The surface this binder covers has two parts: a set of β-strands with their adjoining loops, and a helical face where hydrophobic side chains lie among charged ones. It belongs to a lasso peptide biosynthesis chaperone of the PqqD family, from Actinomycetes. The binder is a nanobody of 120 residues. All structures and binding outcomes here are computed predictions, not measurements.

Target sequence: MTAFTVRDGISRVGTEYGDVILDETNGRYWHVNPTAALVLDTVEHGGDGEKAAERLVSRFGIDHGTARTDAEKILSRLVELGVLK

Starting nanobody: EVQLLESGGGEVQPGGSLRLSCAASGFTFSYDEMSWYRQAPGKQREWVSVILYWGNTLYAESVKGRFTISRDNAKNTLYLQMSSLRAEDTAVYYCAKSENRDGVVSTDYWGQGTLVTVKP

The two are predicted to dock like this:
């Protein structure tokens, strides 16, 4: 399991359909759906991919295997985009 | 093929106003999030504003209260109404669209840009 850290200068704005992620230092925006928002929130507060998967199961009622796969894909995507390191 | 064509740039005095337009084609306009970015001389391109697919709008702090993003889905056109323009708003302004992948929406496509110059 890889530890993840939100990059400096990232802020979040909650919306009805997920969160908007703002990087005002680098002039970028992203939008994440509620599933991705939960994963990001988890690692922002010190959790890891396993904790994110547990929260996905609890919040959305999906099976644990799917939750682990979704969390891993979301985290990988967020690293690729530069939101996480 | 996605095409984004900006227009409406030009020279303006401080405190003036301009309205930028972006004609969009090659995708289903109403389903995509659209945004404006700008690039000032010697700086990196920076986000200015976005209109989310459900209609909410967000703005960079530097333009909040002065710029208004809007769209006309019938005309496949994105707009940026700029007012109270300042010298630091001088930049090439780019229309952009985003794509959703794995629940994360990020900017994929850029227009060629339209120059806005605020002259003292």
């Amino acid at each position: 399991m890889t530890a993840f850290t939100v990059r400096d200068g990232i802020s979040r704005v909650g919306t009805e359909y997920g969160d908007v992620i703002l990087d005002e230092t680098n002039g970028r925006y992203w939008h994440v759906n509620p599933t991705a928002a939960l994963v990001l929130d988890t690692v922002e507060h010190g959790g890891d991919g396993e904790k994110a998967a547990e929260r996905l199961v609890s919040r959305f009622g999906i099976d644990h295997g799917t939750a682990r796969t979704d969390a891993e894909k979301i985290l990988s995507r967020l690293v690729e985009l530069g939101v996480l390191k | 093929e996605v095409q984004l064509l900006e227009s409406g740039g030009g020279e303006v005095q401080p405190g003036g106003s301009l309205r930028l337009s972006c004609a969009a084609s090659g995708f289903t306009f109403s389903y995509d999030e659209m945004s404006w970015y700008r690039q000032a001389p010697g700086k990196q391109r920076e986000w200015v504003s976005v209109i989310l697919y459900w209609g909410n709008t967000l703005y960079a702090e530097s333009v909040k209260g002065r710029f208004t993003i809007s769209r006309d889905n019938a005309k496949n056109t994105l707009y940026l109404q700029m007012s109270s323009l300042r010298a630091e708003d001088t930049a090439v302004y780019y229309c952009a669209k985003s794509e959703n992948r794995d629940g994360v929406v990020s900017t994929d496509y850029w227009g060629q840009g339209t120059l806005v110059t605020v002259k003292p």

Numbering runs sequentially along each chain, without an antibody scheme. Of the nanobody's three binding loops, CDR1 and CDR2 sit over the target's strand region, as does framework residue Trp47. CDR3 pairs its backbone with target His31 and Asn33 and reaches the helix carrying target Lys73, Arg77 and Leu81. Each trial mutates the best design so far.

The first trial is Asn100Phe, in CDR3, and its predicted effect on binding is a large improvement over the start. Asn100 has no steady partner, and the phenylalanine only grazes target Asn33. Its neighbours change more: binder Glu99 and Arg101 gain salt bridges to target Arg77 and Glu80 respectively, while binder Asp102 trades its bridge to target Lys73 for packing against Arg77. The ring may therefore act by settling the loop against the helix. Phe100 is carried forward.

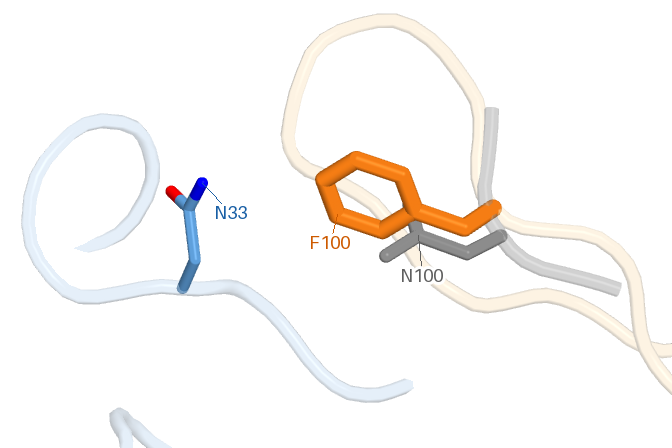
Asn100Phe beside target Asn33, with the old side chain gray, the new one orange and the target blue. Dashes in these pictures mark polar contacts in a single prediction; the discussion ignores those that don't recur across predictions.

Against this new best design, the CDR3 variant Ser106Asn loses heavily on predicted affinity. Ser106 hydrogen-bonds to target Arg77 and rests against Leu81; with asparagine, the nanobody cannot be placed reliably. An amide can also form hydrogen bonds, but perhaps not with the geometry of the short hydroxyl.

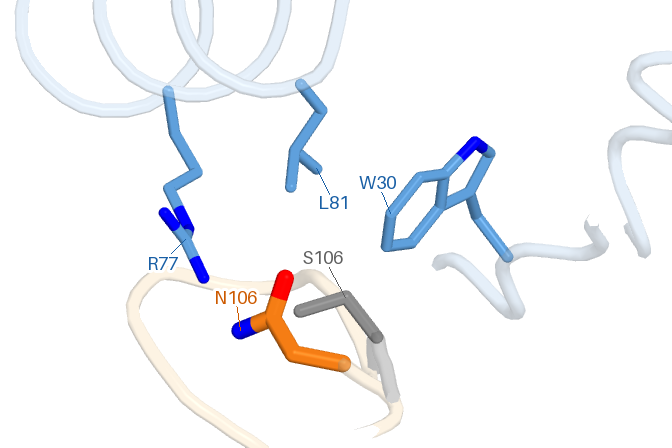
Ser106Asn with target Trp30, Arg77 and Leu81.

The Ser106Glu variant is predicted to bind far worse. A carboxylate might seem a natural partner for target Arg77, yet no dependable complex emerges. One reading is that a longer, charged side chain fits poorly beside the target's hydrophobic Leu81.

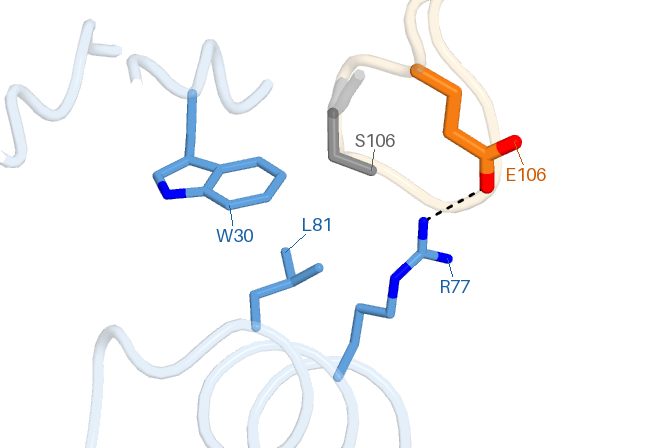
Ser106Glu with target Trp30, Arg77 and Leu81.

With Val105Pro, also in CDR3, modelled binding is severely impaired. Val105 lies against target His31 and forms a backbone-to-backbone hydrogen bond with it, whereas the variant has no well-defined binding mode. Proline lacks an amide hydrogen and restricts the backbone, either of which could spoil this strand-like pairing.

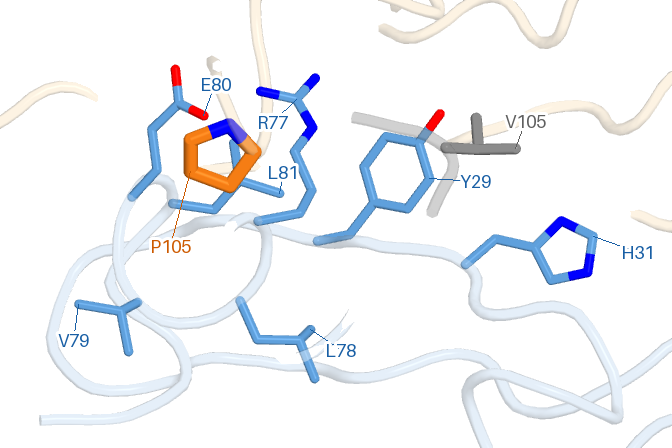
Val105Pro laid onto the earlier design's pose, with target Tyr29, His31 and Arg77 through Leu81.

As a result of Glu33Gln, in CDR1, much predicted affinity is lost. In the best design so far, binder Glu33 hydrogen-bonds to target Tyr29 and His31; with glutamine, the docking becomes uncertain. The side chains are nearly the same size, so the site probably needs the charge, or a second oxygen that can accept a hydrogen bond.

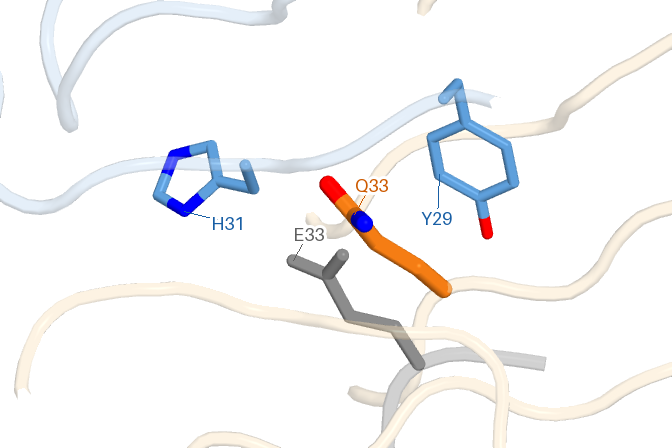
Glu33Gln with target Tyr29 and His31.

The prediction flags Glu99Lys, in CDR3, as an affinity gain. Glu99's salt bridge to target Arg77 disappears, the lysine finds no lasting partner, and binder Ser98 loses its hydrogen bond to target Tyr29. These contacts do not explain the gain, a reminder that a modelled salt bridge need not be an asset. Lys99 joins Phe100 in the best design so far.

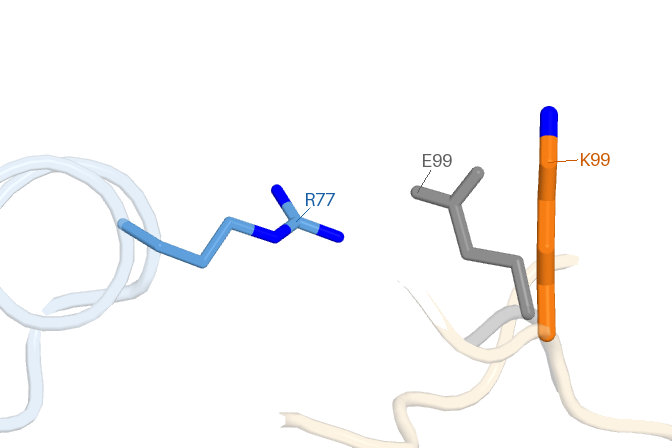
Glu99Lys with target Arg77.

The predicted effect of Arg101Asp, further along CDR3, is a large reduction in binding. Arg101 lies against target Arg77, despite their like charges, and forms a salt bridge with target Glu80. The variant gives no trustworthy pose. Aspartate is plausibly too short for that packing, and its charge would repel Glu80.

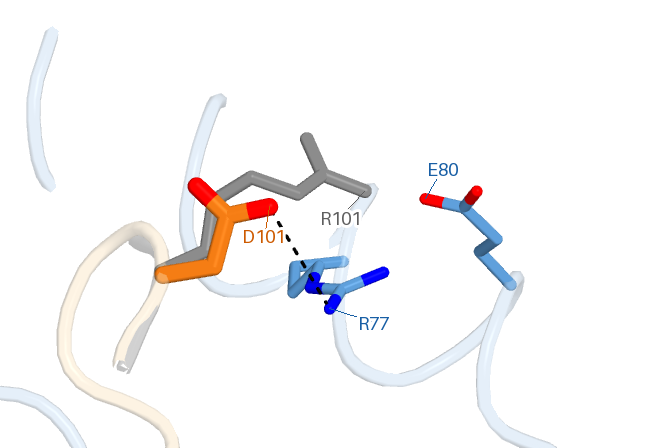
Arg101Asp with target Arg77 and Glu80.

Against the best design so far, the neighbouring mutation Asp102Asn loses badly on computed affinity. Asp102 nestles against target Lys73 and Arg77, while asparagine keeps only the Arg77 contact. Binder Ser98 regains its hydrogen bond to target Tyr29 without making up the difference. Negative charge seems useful beside these basic residues even without a direct salt bridge.

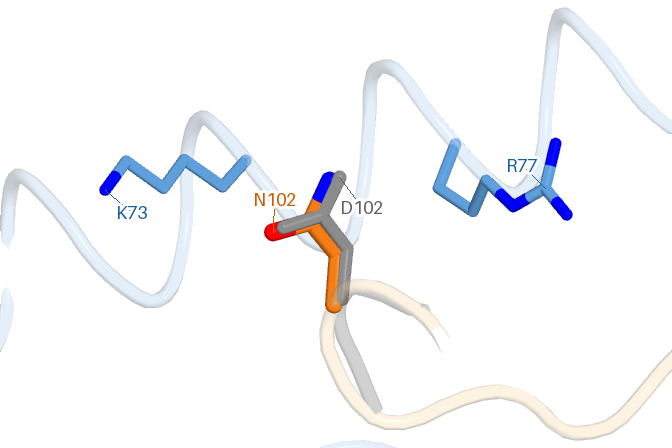
Asp102Asn with target Lys73 and Arg77.

The Ser106Tyr variant is expected to bind the target worse. Tyrosine retains the contact with target Leu81 but drops the hydrogen bond to Arg77. Binder Asp102 gains a salt bridge to that arginine, while binder Phe100 leaves target Asn33 and binder Arg101 loses its bridge to target Glu80. The loop appears to rearrange to accommodate the ring.

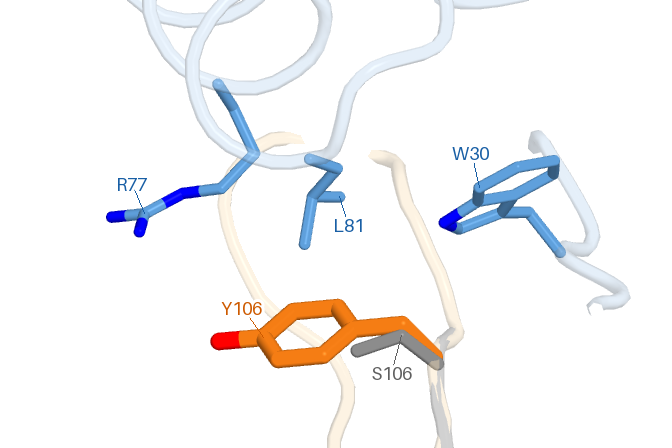
Ser106Tyr with target Trp30, Arg77 and Leu81.

In the Asp102Phe variant, predicted binding is greatly impaired. The aspartate's contacts with target Lys73 and Arg77 give way to a complex too uncertain to interpret. As with asparagine, the missing charge is a likely cause, here perhaps compounded by bulk.

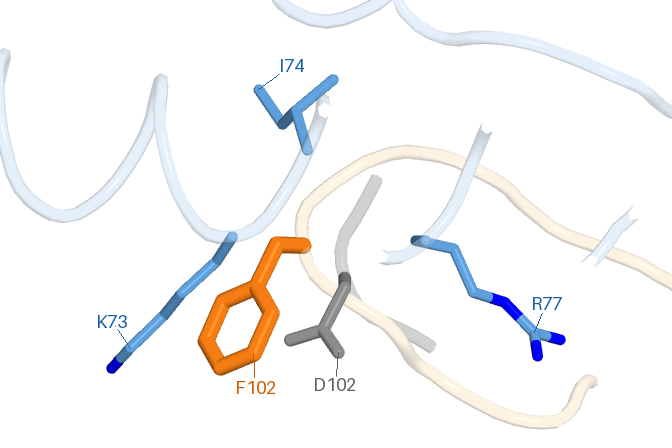
Asp102Phe with target Lys73, Ile74 and Arg77.

Through Val50Met, in CDR2, a great deal of modelled affinity is lost. Val50 presses against the ring of target Tyr29, and the methionine variant has no reliable placement. Both residues are hydrophobic, which suggests that valine's compact shape is what suits this spot.

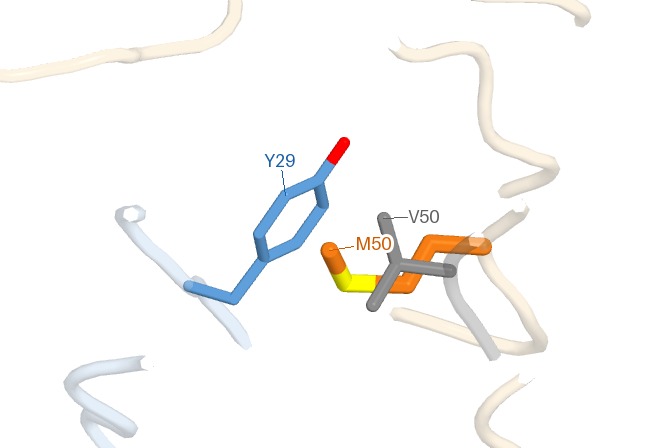
Val50Met with target Tyr29.

For Asn56Glu, also in CDR2, the prediction signals a gain in affinity. Asn56 makes no consistent contact, but glutamate reaches a target loop, lying against Thr15 and hydrogen-bonding to the backbone of Glu16. Nearby, binder Leu52 picks up target His31, binder Leu58 picks up target Val13, and binder Trp54 gains a hydrogen bond to Glu16. This closer seating of CDR2 apparently outweighs bringing two glutamates together. Glu56 is kept, alongside Lys99 and Phe100.

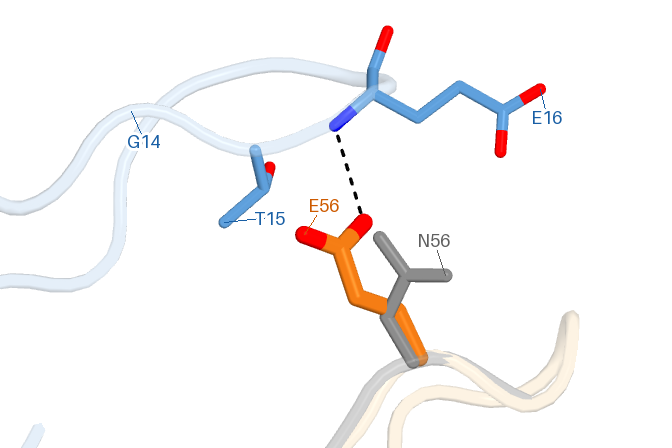
Asn56Glu with target Gly14, Thr15 and Glu16.

Judged against this updated design, the computed effect of Trp54Tyr in CDR2 is about neutral. Both rings lie against target Glu16 and Tyr17. Tyrosine gives up the contact with target His31, but hydrogen-bonds to Thr15 and to the backbone of Glu16 and Tyr17. The exchange looks roughly even, and Trp54 stays.

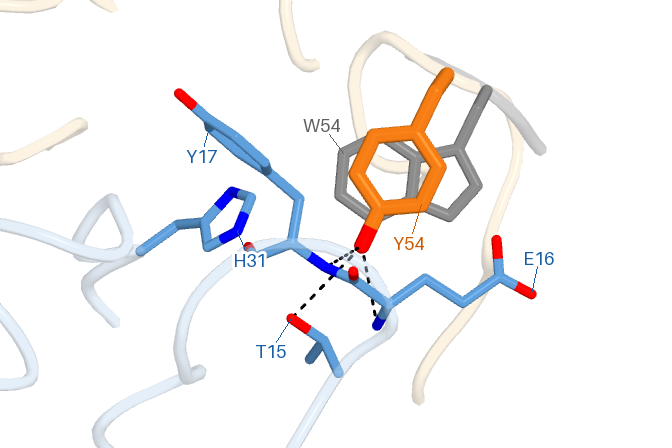
Trp54Tyr with target Thr15, Glu16, Tyr17 and His31.

Asp102Phe, now made on the design carrying Glu56, loses on predicted affinity. The loss is less severe than before, and this time the complex can be read. Phenylalanine touches target Lys73 and Arg77 as aspartate does, but the salt bridge from binder Arg101 to target Glu80 breaks. Packing alone seems unable to replace the acid.

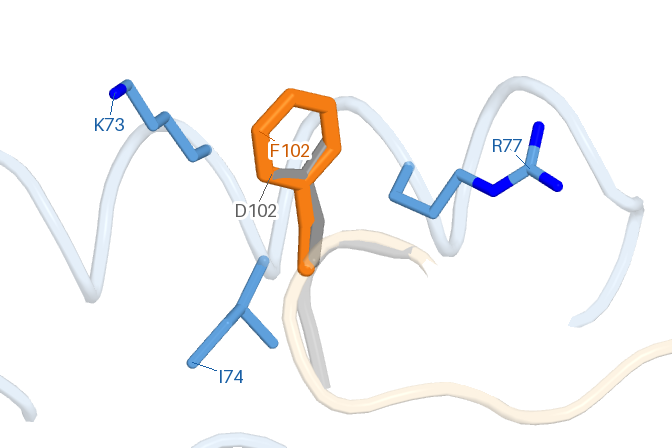
Asp102Phe in the Glu56 design, with target Lys73, Ile74 and Arg77.

The CDR3 variant Gly103Ile is modelled as binding far worse. Gly103 makes a main-chain hydrogen bond to the backbone of target Asn33, and with isoleucine no convincing arrangement is found. Such a close approach may leave no room for a branched side chain, or may require backbone angles that favor glycine.

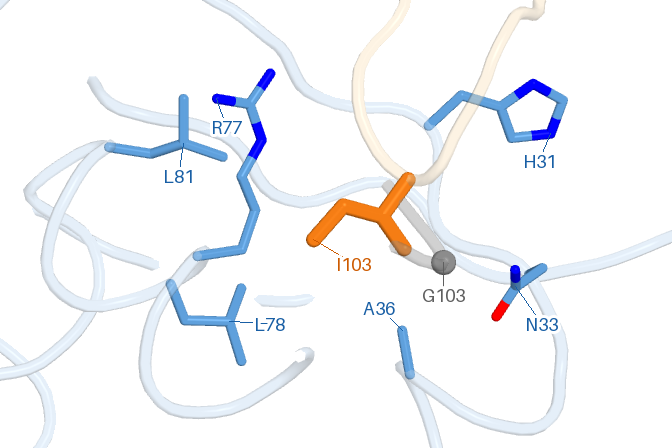
Gly103Ile with target His31, Asn33, Ala36, Arg77, Leu78 and Leu81.

With Leu58Ile, in CDR2, predicted binding is essentially unchanged. Leucine touches target Val13 and Val20, whereas isoleucine reaches only Val20; binder Glu61 meanwhile gains a backbone hydrogen bond to target Glu24. This hydrophobic patch seems to accept either isomer, and Leu58 is retained.

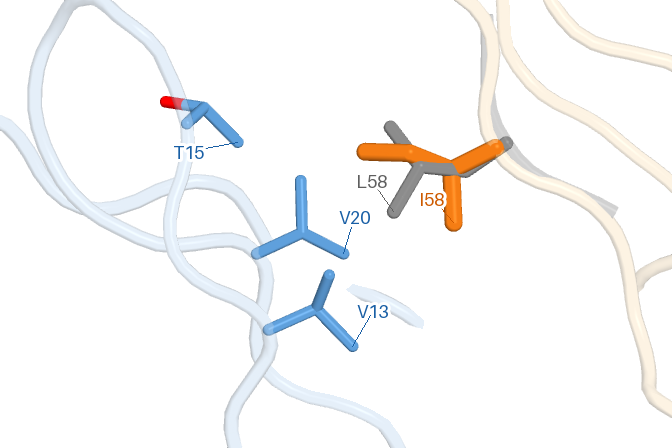
Leu58Ile with target Val13, Thr15 and Val20.

As a result of Arg101Gly, computed affinity falls sharply. Glycine scarcely reaches target Arg77 and cannot bridge to Glu80. Binder Phe100 and Leu58 also lose target Asn33 and Val13 respectively, although the hydrogen bond from binder Ser98 to target Tyr29 returns. Taken with Arg101Asp, this suggests that arginine's reach and positive charge are worth the repulsion from Arg77.

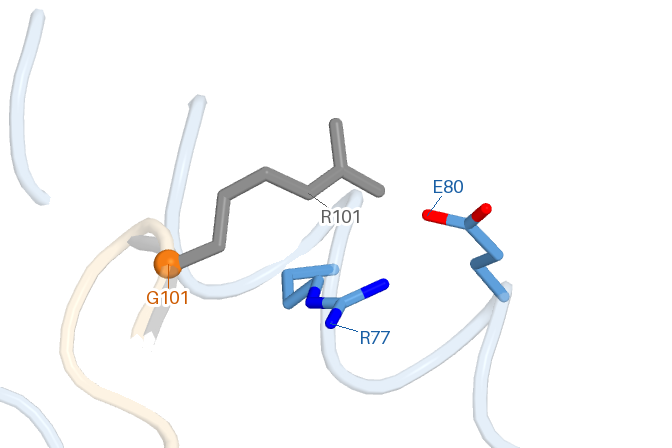
Arg101Gly with target Arg77 and Glu80.

The prediction flags Ser35Phe, in CDR1, as a large affinity loss. Ser35 only brushes target Tyr29, yet with phenylalanine the nanobody's position on the target is unresolved. A light contact need not mean spare room: the ring may crowd Tyr29 or the binder's own side chains.

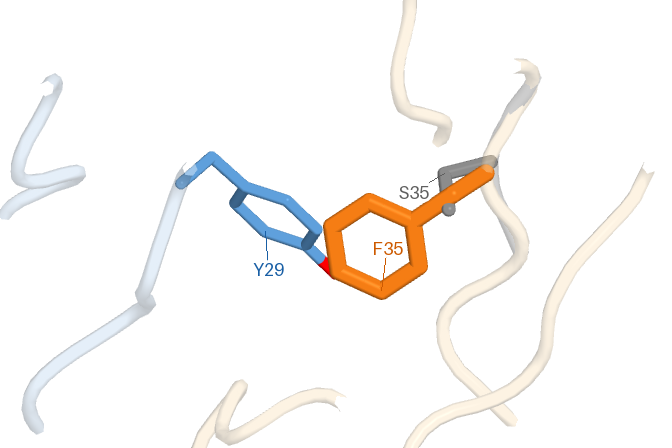
Ser35Phe laid onto the earlier design's pose, with target Tyr29.

The expected effect of Gly103Phe on binding is a large reduction. In place of glycine's backbone pairing with target Asn33, there is no credible bound structure. An aromatic side chain fares like the branched one, consistent with a position that needs glycine's small size or flexibility.

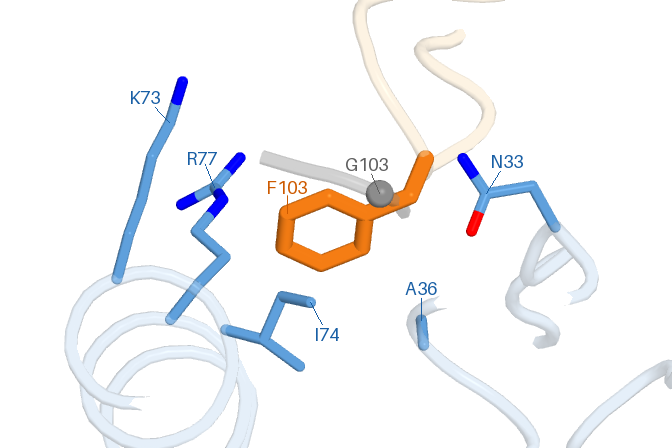
Gly103Phe with target Asn33, Ala36, Lys73, Ile74 and Arg77.

The best design overall carries Asn56Glu, Glu99Lys and Asn100Phe. It is predicted to bind far better than the start, and its interface is modelled with confidence.

Final nanobody: EVQLLESGGGEVQPGGSLRLSCAASGFTFSYDEMSWYRQAPGKQREWVSVILYWGETLYAESVKGRFTISRDNAKNTLYLQMSSLRAEDTAVYYCAKSKFRDGVVSTDYWGQGTLVTVKP

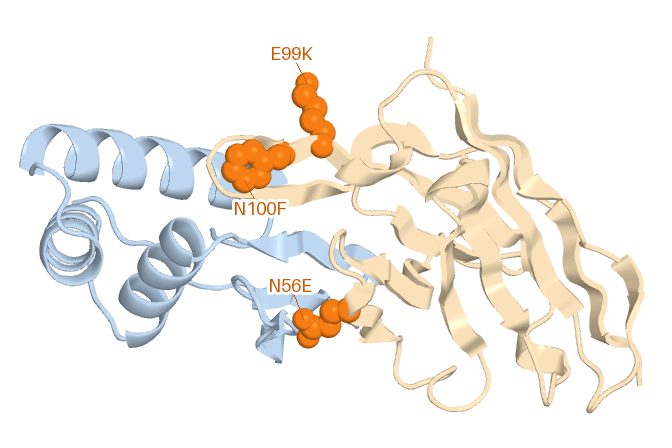
The whole final complex, with the target pale blue, the binder pale orange and the side chains that differ from the start as orange spheres.

Against this target, the predictions favor a CDR3 whose backbone pairs with the target's, through Gly103 to target Asn33 and Val105 to target His31. Between them, binder Val104, never varied here, sits among target Trp30, Val32, Arg77, Leu78 and Leu81. Facing the helix, they favor a long, positive side chain at binder position 101, an acid at 102 and a small hydroxyl at 106. Phenylalanine at 100 and lysine at 99 are preferred to the starting residues, despite making little or no direct contact.

Over the strands, the favored binder offers the Glu33 carboxylate to target Tyr29 and His31, and the compact Val50 to Tyr29. Its framework residues Gln44 and Trp47 extend the interface, though neither is tested. At the target's Thr15 to Tyr17 loop, the predictions favor glutamate at binder position 56 and accept tryptophan or tyrosine at 54, with leucine or isoleucine nearby at 58.

The binder changes they argue against are added bulk at 35, 50, 103 or 106, proline at 105, and removal of the charge at 33, 101 or 102. Even swapping an acid for its amide, at 33 or 102, carries a large predicted cost.